Mutating a nanobody against the glycine cleavage system H protein

The target was a bacterial glycine cleavage system H protein: MASDNVRTDRRYTKDHEWAKQENDLVVIGITAFAVEQLGDITLVNLDVKPGDTITAGTAFGTIESVKTLSDLFAPVSGKIQRVNADLESRPELVNDDCYGKAWMIEVVPSDQGELGTLMDPDAYVELLKTAAH

The starting binder was a nanobody (VHH): QVQLVESGGGVVQPGRSLRLSCAASGFTSSLNYMGWYRQAPGKQRELVARIRGRSGRINYADSVKGRFTISRDNSKNTMYLQMNSLKPEDTAVYYCAAVLGETHHIYDMHWGQGTQVTVSS

Predicted complex (target, then binder):
Amino acid sequence: MASDNVRTDRRYTKDHEWAKQENDLVVIGITAFAVEQLGDITLVNLDVKPGDTITAGTAFGTIESVKTLSDLFAPVSGKIQRVNADLESRPELVNDDCYGKAWMIEVVPSDQGELGTLMDPDAYVELLKTAAH
Amino acid sequence: QVQLVESGGGVVQPGRSLRLSCAASGFTSSLNYMGWYRQAPGKQRELVARIRGRSGRINYADSVKGRFTISRDNSKNTMYLQMNSLKPEDTAVYYCAAVLGETHHIYDMHWGQGTQVTVSS
Repeated sequence: MASDNVRTDRRYTKDHEWAKQENDLVVIGITAFAVEQLGDITLVNLDVKPGDTITAGTAFGTIESVKTLSDLFAPVSGKIQRVNADLESRPELVNDDCYGKAWMIEVVPSDQGELGTLMDPDAYVELLKTAAH
Repeated sequence: QVQLVESGGGVVQPGRSLRLSCAASGFTSSLNYMGWYRQAPGKQRELVARIRGRSGRINYADSVKGRFTISRDNSKNTMYLQMNSLKPEDTAVYYCAAVLGETHHIYDMHWGQGTQVTVSS
């Protein structure tokens, strides 16, 4: 079940994004639960480029299946360092490896405290128990 | 029932213009998102342009940026796509899409039937 597929090395939003700190960068993607809710991914549109500034809680892109669309919300504020160019041509990577190969953006955070305000893995697992039922 | 009706497609020579319209009706809540997609034969459907209903934020595919302009008439729930400097590569069926509501971040998409645009010399 997707609720059992939660990584312990990152933090989470209520909108099913994950944020993983790697040195001075925060790497961002979506959870297995989000992928299960969306189904087979047909389009990932990342609306940001390296050098852009994003604000926590604002959309940085969209993700779609044939019948559904979801906004992608930034978990933290900062400056975009990289965008995963593979997702535009290979959106199915999200279904294949949402925690690894299908990372979406890398951010240089502007507010170091924001990551600590996100849900840790245990809190996210508790959220999923109520969302699943 | 939500209905999206596209119009304005046709056959034109390269370098010419077309204007597509999408009239939305049959909804019980405001449109959150409206956009144009296109699909050439044997290719995947791709986003062309979209406008977010509340903020008015507009996004374009790189392949059409500077040539196409999306707009909407909020009073008529109608969206337009002005397509200038058309190229043979723009040949496709163009679909209007919309999402409703404001309560969830995962939305059901509603699709029109499509309108053919053919750019040929």

The site centred on target residues T62 to F73, where two stretches of strand flank a loop made of S65, V66 and K67. This surface offered exposed backbone, the hydrophobic side chain of L69 and the acids E64 and D71, with target D15, H16 and D47 around its edges. Residues are numbered sequentially along each chain, not by an antibody scheme.

In the starting model, CDR3 residues H105, Y107 and M109 paired backbone to backbone with target D71, L69 and K67, respectively. Binder Y33 rested on target L69, while binder R50 and R52 formed salt bridges with target E64 and D71. All structures and effects on binding described here are a prediction model's estimates, plausible perhaps, but never measured.

Round 1 introduced G53L in CDR2, which was predicted to be advantageous. Neither the glycine nor the leucine made steady contact with the target, so the contacts did not explain the gain. Replacing glycine restricts a backbone and may have steadied the loop. The variant became the current lead.

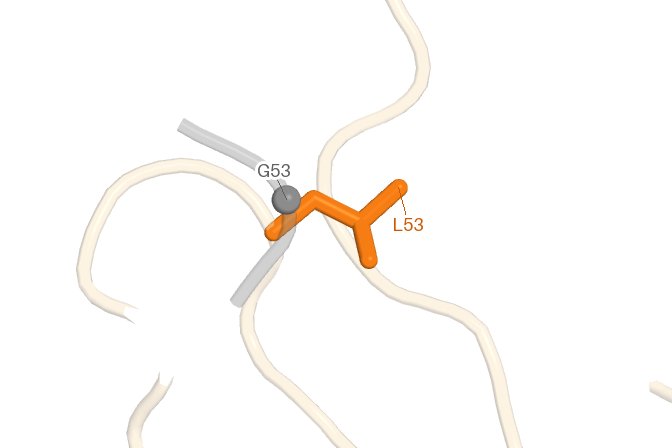
G53L, with no target residue close enough to draw; close-ups show the old side chain in gray, the new one in orange and any target residues in blue. Dashes in these pictures mark polar contacts in a single prediction; the discussion ignores those that don't recur across predictions.

In round 2, the CDR3 mutation H104N was predicted to be tolerated, with no real change. In the current lead, the histidine lay against target K14, D15 and F73 and hydrogen-bonded to D15. Asparagine held none of these contacts, which suggested that they contributed little overall. H104 was kept.

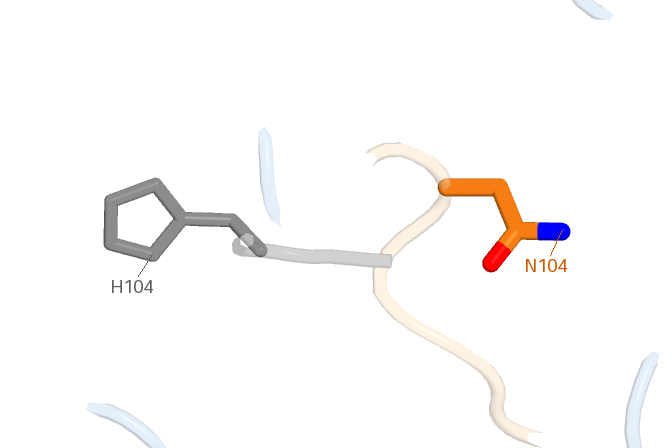
H104N, with the old binder laid onto the new pose and no target residue near enough to draw.

H105Y, at the next position, was predicted to be advantageous in round 3. Although H105 had bonded to the target in the starting model, it had no steady contact in the current lead. Tyrosine packed against target H16 and made a backbone hydrogen bond to target S70, while binder R50 lost its packing on target L69. The larger ring probably filled this edge of the site better and helped seat the backbone. The mutation was carried forward.

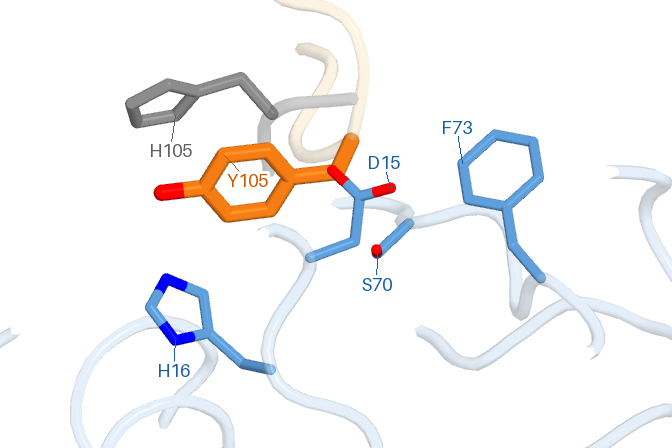
H105Y beside target D15, H16, S70 and F73.

Round 4 tested M109I in CDR3, and the change was predicted to be advantageous. Isoleucine made the same contacts as methionine, packing against target E64, K67, T68 and L69 and pairing with the backbone of K67. Elsewhere, packing was lost between binder R57 and target D47 and between binder Y107 and target L69. No new contact accounted for the gain, but a stiffer hydrophobic side chain may have occupied the same space with less loss of freedom. I109 joined the current lead.

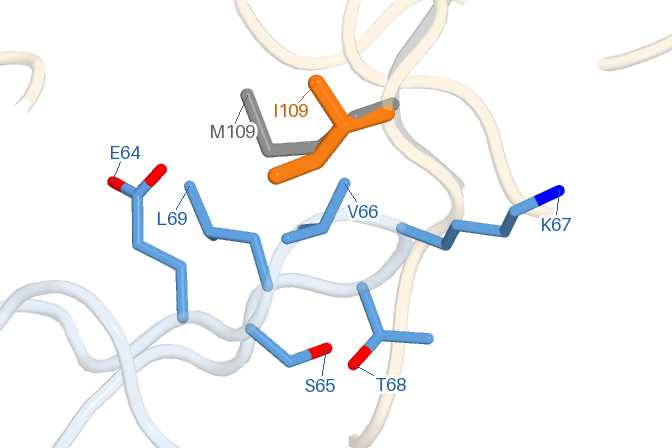
M109I with target residues E64 through L69.

The CDR1 mutation Y33I, in round 5, was predicted to be severely damaging. Tyrosine had lain across target T62, L69 and D71 and hydrogen-bonded to D71, whereas isoleucine only grazed L69. CDR3 contacts shifted too: I106 and Y107 gained packing on target L38 and L69, but V99 lost target L69, and H104 lost its bond to target D15 and its packing on F73. Hydrophobicity alone apparently could not replace the reach of the ring and its hydroxyl. Y33 stayed.

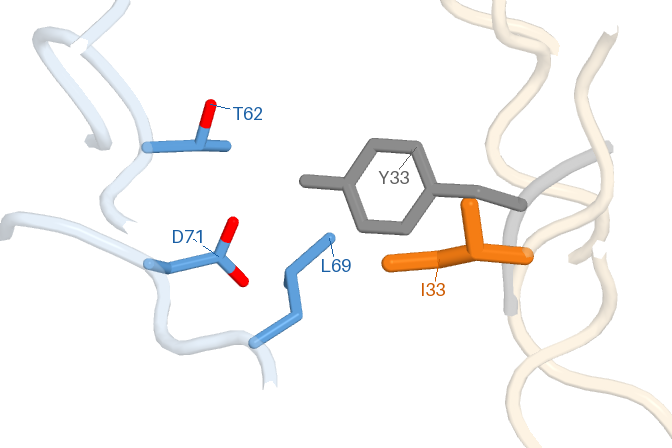
Y33I near target T62, L69 and D71.

Round 6 brought G101Q in CDR3, predicted to be damaging. Neither residue touched the target consistently, so any effect was probably indirect. Binder R50, R57 and I106 gained packing, while V99 and H104 lost the same contacts as in the previous round. Glycine may have allowed a loop shape that glutamine adopted less easily, and it was retained.

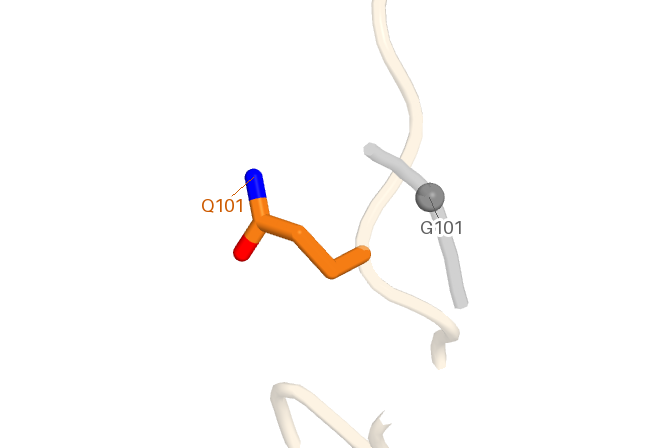
G101Q, with the old binder superimposed on the new pose and no target residue within drawing range.

In round 7, Y33K was predicted to be highly damaging. The tyrosine had covered target T62, L69 and D71, and with lysine in its place the nanobody could not be placed reliably on the target. Lysine could in principle pair with D71, but its flexible chain lacks a broad face for packing, a likely reason for the loss. The variant was discarded.

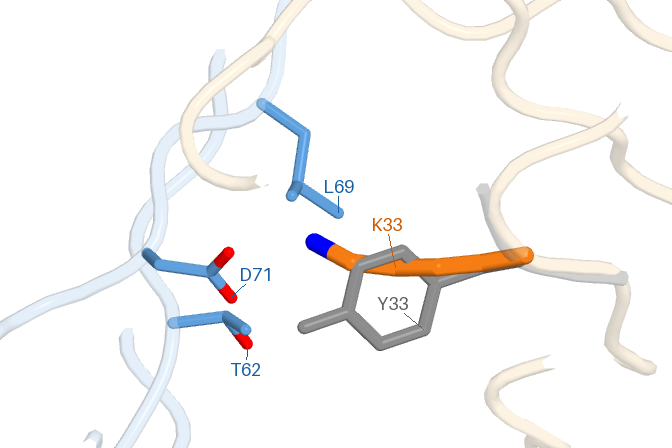
Y33K laid onto the earlier design's pose, with target T62, L69 and D71.

For V99M in CDR3, the predicted effect in round 8 was advantageous. Both valine and methionine packed against target L69. With methionine, binder R50 also reached L69, binder R57 packed on target D47, and binder Y105 gained a hydrogen bond to target H16, although binder I109 lost its packing on target E64. The longer, more pliable side chain may have let its neighbours settle better around the leucine. This variant became the current lead.

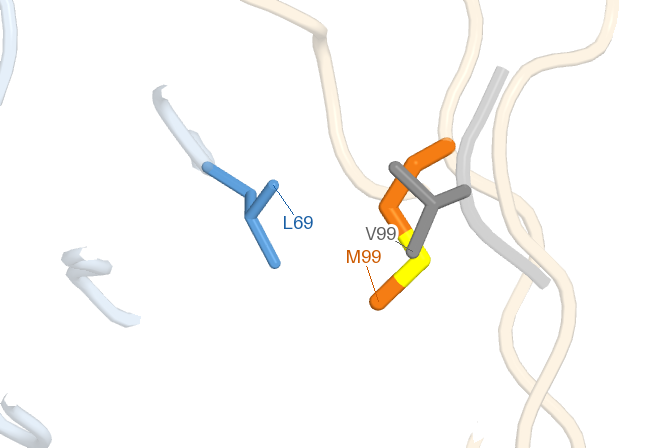
V99M next to target L69.

Round 9 applied Y33K to the lead now carrying M99, and it was again predicted to be severely damaging. This time lysine formed a salt bridge with target D71, in place of tyrosine's hydrogen bond to that residue and its packing on L69 and D71. The contacts that binder R50, R57 and Y105 had just gained also disappeared. A complementary charge seemed a poor exchange for the ring, perhaps because charged groups are costly to strip of water beside a hydrophobic patch. The lead kept Y33.

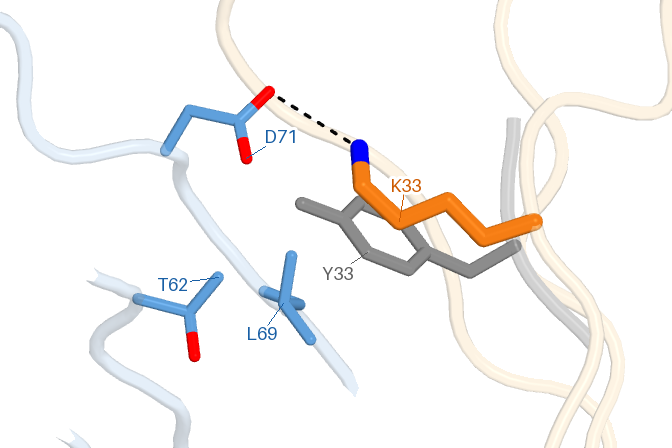
Y33K with target T62, L69 and D71.

Y105L followed in round 10 and was predicted to be damaging. By this stage the tyrosine packed against target D15, H16 and F73 and hydrogen-bonded to H16. Leucine preserved the backbone bonds to target S70 and D71 but packed only on D15, and binder I106 lost its packing on S70. Since tyrosine had fared better than both histidine and leucine, a large aromatic ring with a polar tip appeared to suit this spot. It remained in place.

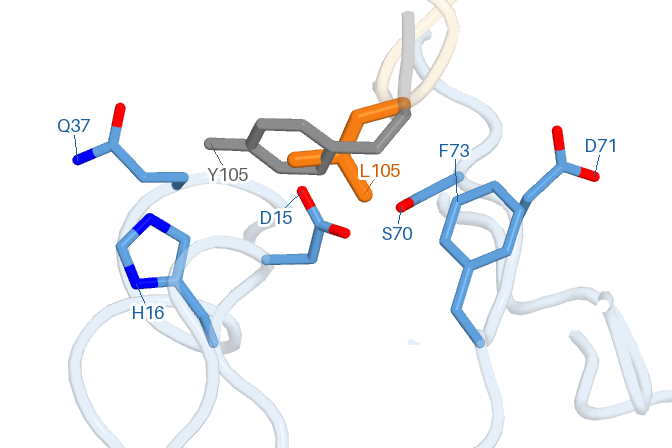
Y105L among target D15, H16, Q37, S70, D71 and F73.

Round 11 examined I109T, which was predicted to be strongly damaging. Isoleucine had packed on target K67, T68 and L69 and paired with the backbone of K67. Threonine merely brushed T68, and binder Y105 lost its hydrogen bond to target H16. Threonine branches like isoleucine but is smaller and polar, so the position seemed to need the nonpolar bulk shared by isoleucine and methionine. Even a backbone bond could apparently depend on the side chain. I109 was retained.

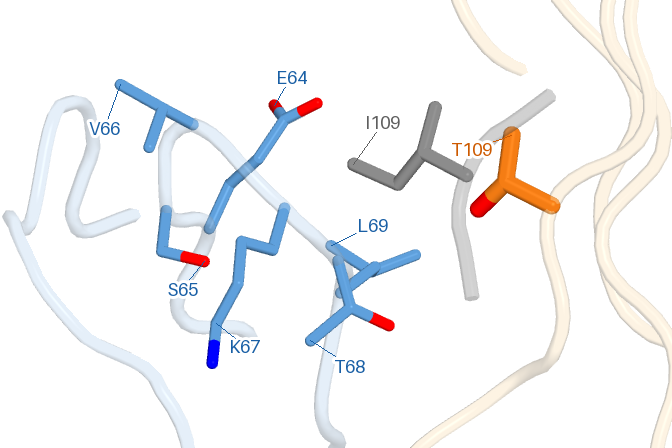
I109T alongside target residues E64 through L69.

In round 12, D108E in CDR3 was predicted to be tolerated and essentially neutral. Aspartate made only glancing contact with target K67 and T68, and glutamate only with K67. Side chains alternate direction along an extended strand, so this one probably pointed mostly away from the interface, where extra length mattered little. The current lead was unchanged.

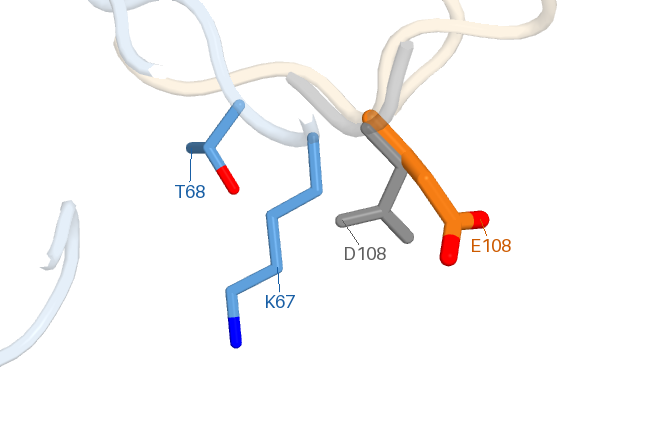
D108E near target K67 and T68.

Y107S, the mutation of round 13, was predicted to be severely damaging. Besides pairing with the backbone of target L69, the tyrosine had packed on L69 and D71 and hydrogen-bonded to D71. The serine variant gave no trustworthy model of the complex. Serine keeps a hydroxyl, but presumably held it too close to the backbone and left the leucine uncovered. It was not adopted.

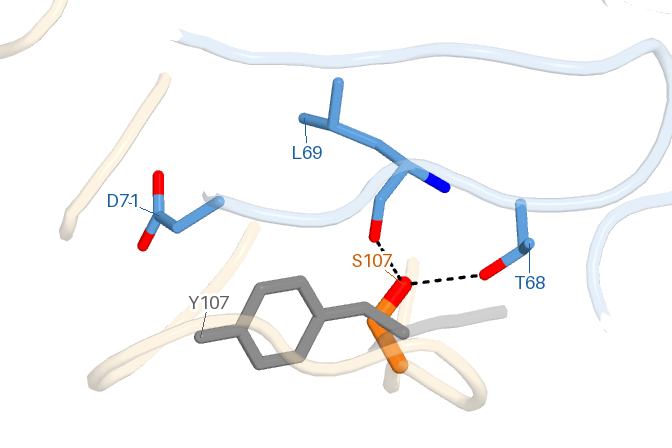
Y107S with target T68, L69 and D71.

Round 14 made N59R in CDR2, a change predicted to be tolerated without benefit. Asparagine had hydrogen-bonded to target D47. Arginine packed on target N45 and formed salt bridges with target D47 and E88, while binder R50 and R57 gained hydrogen bonds to N45 and the D47 backbone, respectively. These added polar contacts may only have repaid the cost of ordering and dehydrating a long charged side chain. N59 stayed in the lead.

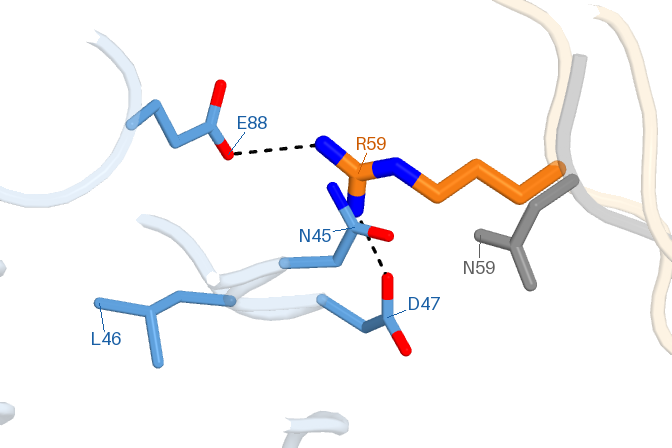
N59R beside target N45, L46, D47 and E88.

In round 15, Y107R was predicted to be highly damaging. As with serine, no dependable binding arrangement emerged, so there were no new contacts to interpret. Arginine offered length and a charge opposite to that of target D71, yet these did not appear to replace a ring that both covered target L69 and bonded to D71. Y107 was kept.

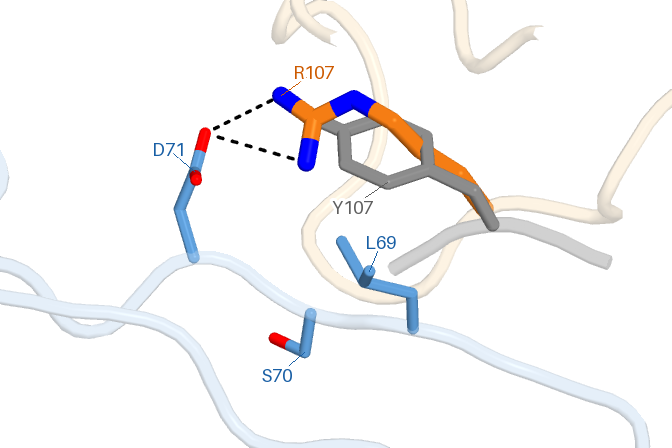
Y107R near target L69, S70 and D71.

Round 16 introduced R57L in CDR2, which was predicted to be tolerated, making little difference. Arginine had packed against target D47 and formed a salt bridge with it, whereas leucine made no lasting contact. Together with N59R, this suggested that charge pairs around D47 counted for little, whether added or removed. The current lead retained R57.

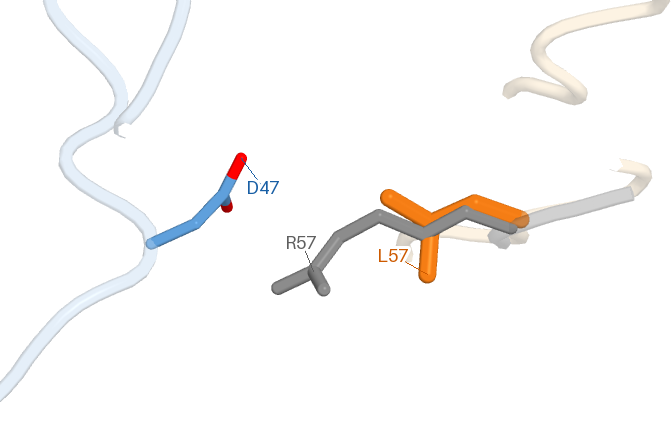
R57L with target D47.

The best design was therefore the lead from round 8, which combined G53L, V99M, H105Y and M109I and was predicted to be far better than the starting nanobody. Its sequence was: QVQLVESGGGVVQPGRSLRLSCAASGFTSSLNYMGWYRQAPGKQRELVARIRLRSGRINYADSVKGRFTISRDNSKNTMYLQMNSLKPEDTAVYYCAAMLGETHYIYDIHWGQGTQVTVSS

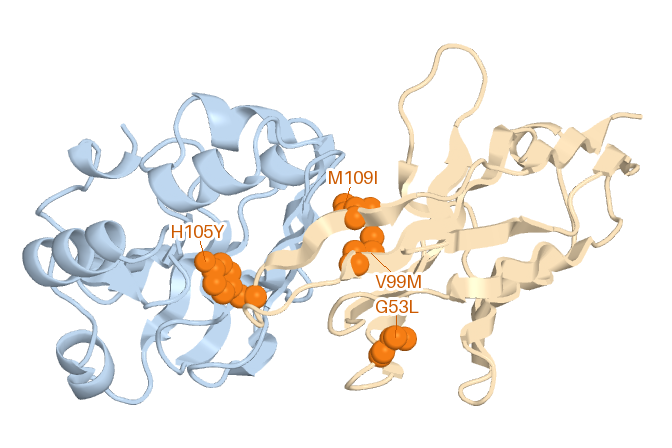
The whole final complex, with the target in pale blue, the binder in pale orange and the side chains that differ from the start as orange spheres.

Against this target, the predictions favored a CDR3 that paired with the backbone of target K67, L69 and D71, supported by close packing around L69. Binder positions 33 and 107 did best with tyrosines, each covering L69 and hydrogen-bonding to D71. Position 105 preferred a tyrosine reaching target D15, H16 and F73, while hydrophobic contact came best from methionine at 99 and isoleucine at 109. Leucine at 53 and glycine at 101 were also favored, for reasons that direct contacts did not reveal. In the confidently modelled final interface, binder Y37 and R50 engaged target E64 and binder R52 engaged target D71, though these positions were never varied.

The predictions argued against exchanging the interface tyrosines for the small, aliphatic or positively charged residues tried, even next to an acid, and against a small polar residue at binder position 109. Extra salt bridges near target D47 and E88 brought no expected gain. What the target appeared to reward most was aromatic and hydrophobic packing along its exposed strand.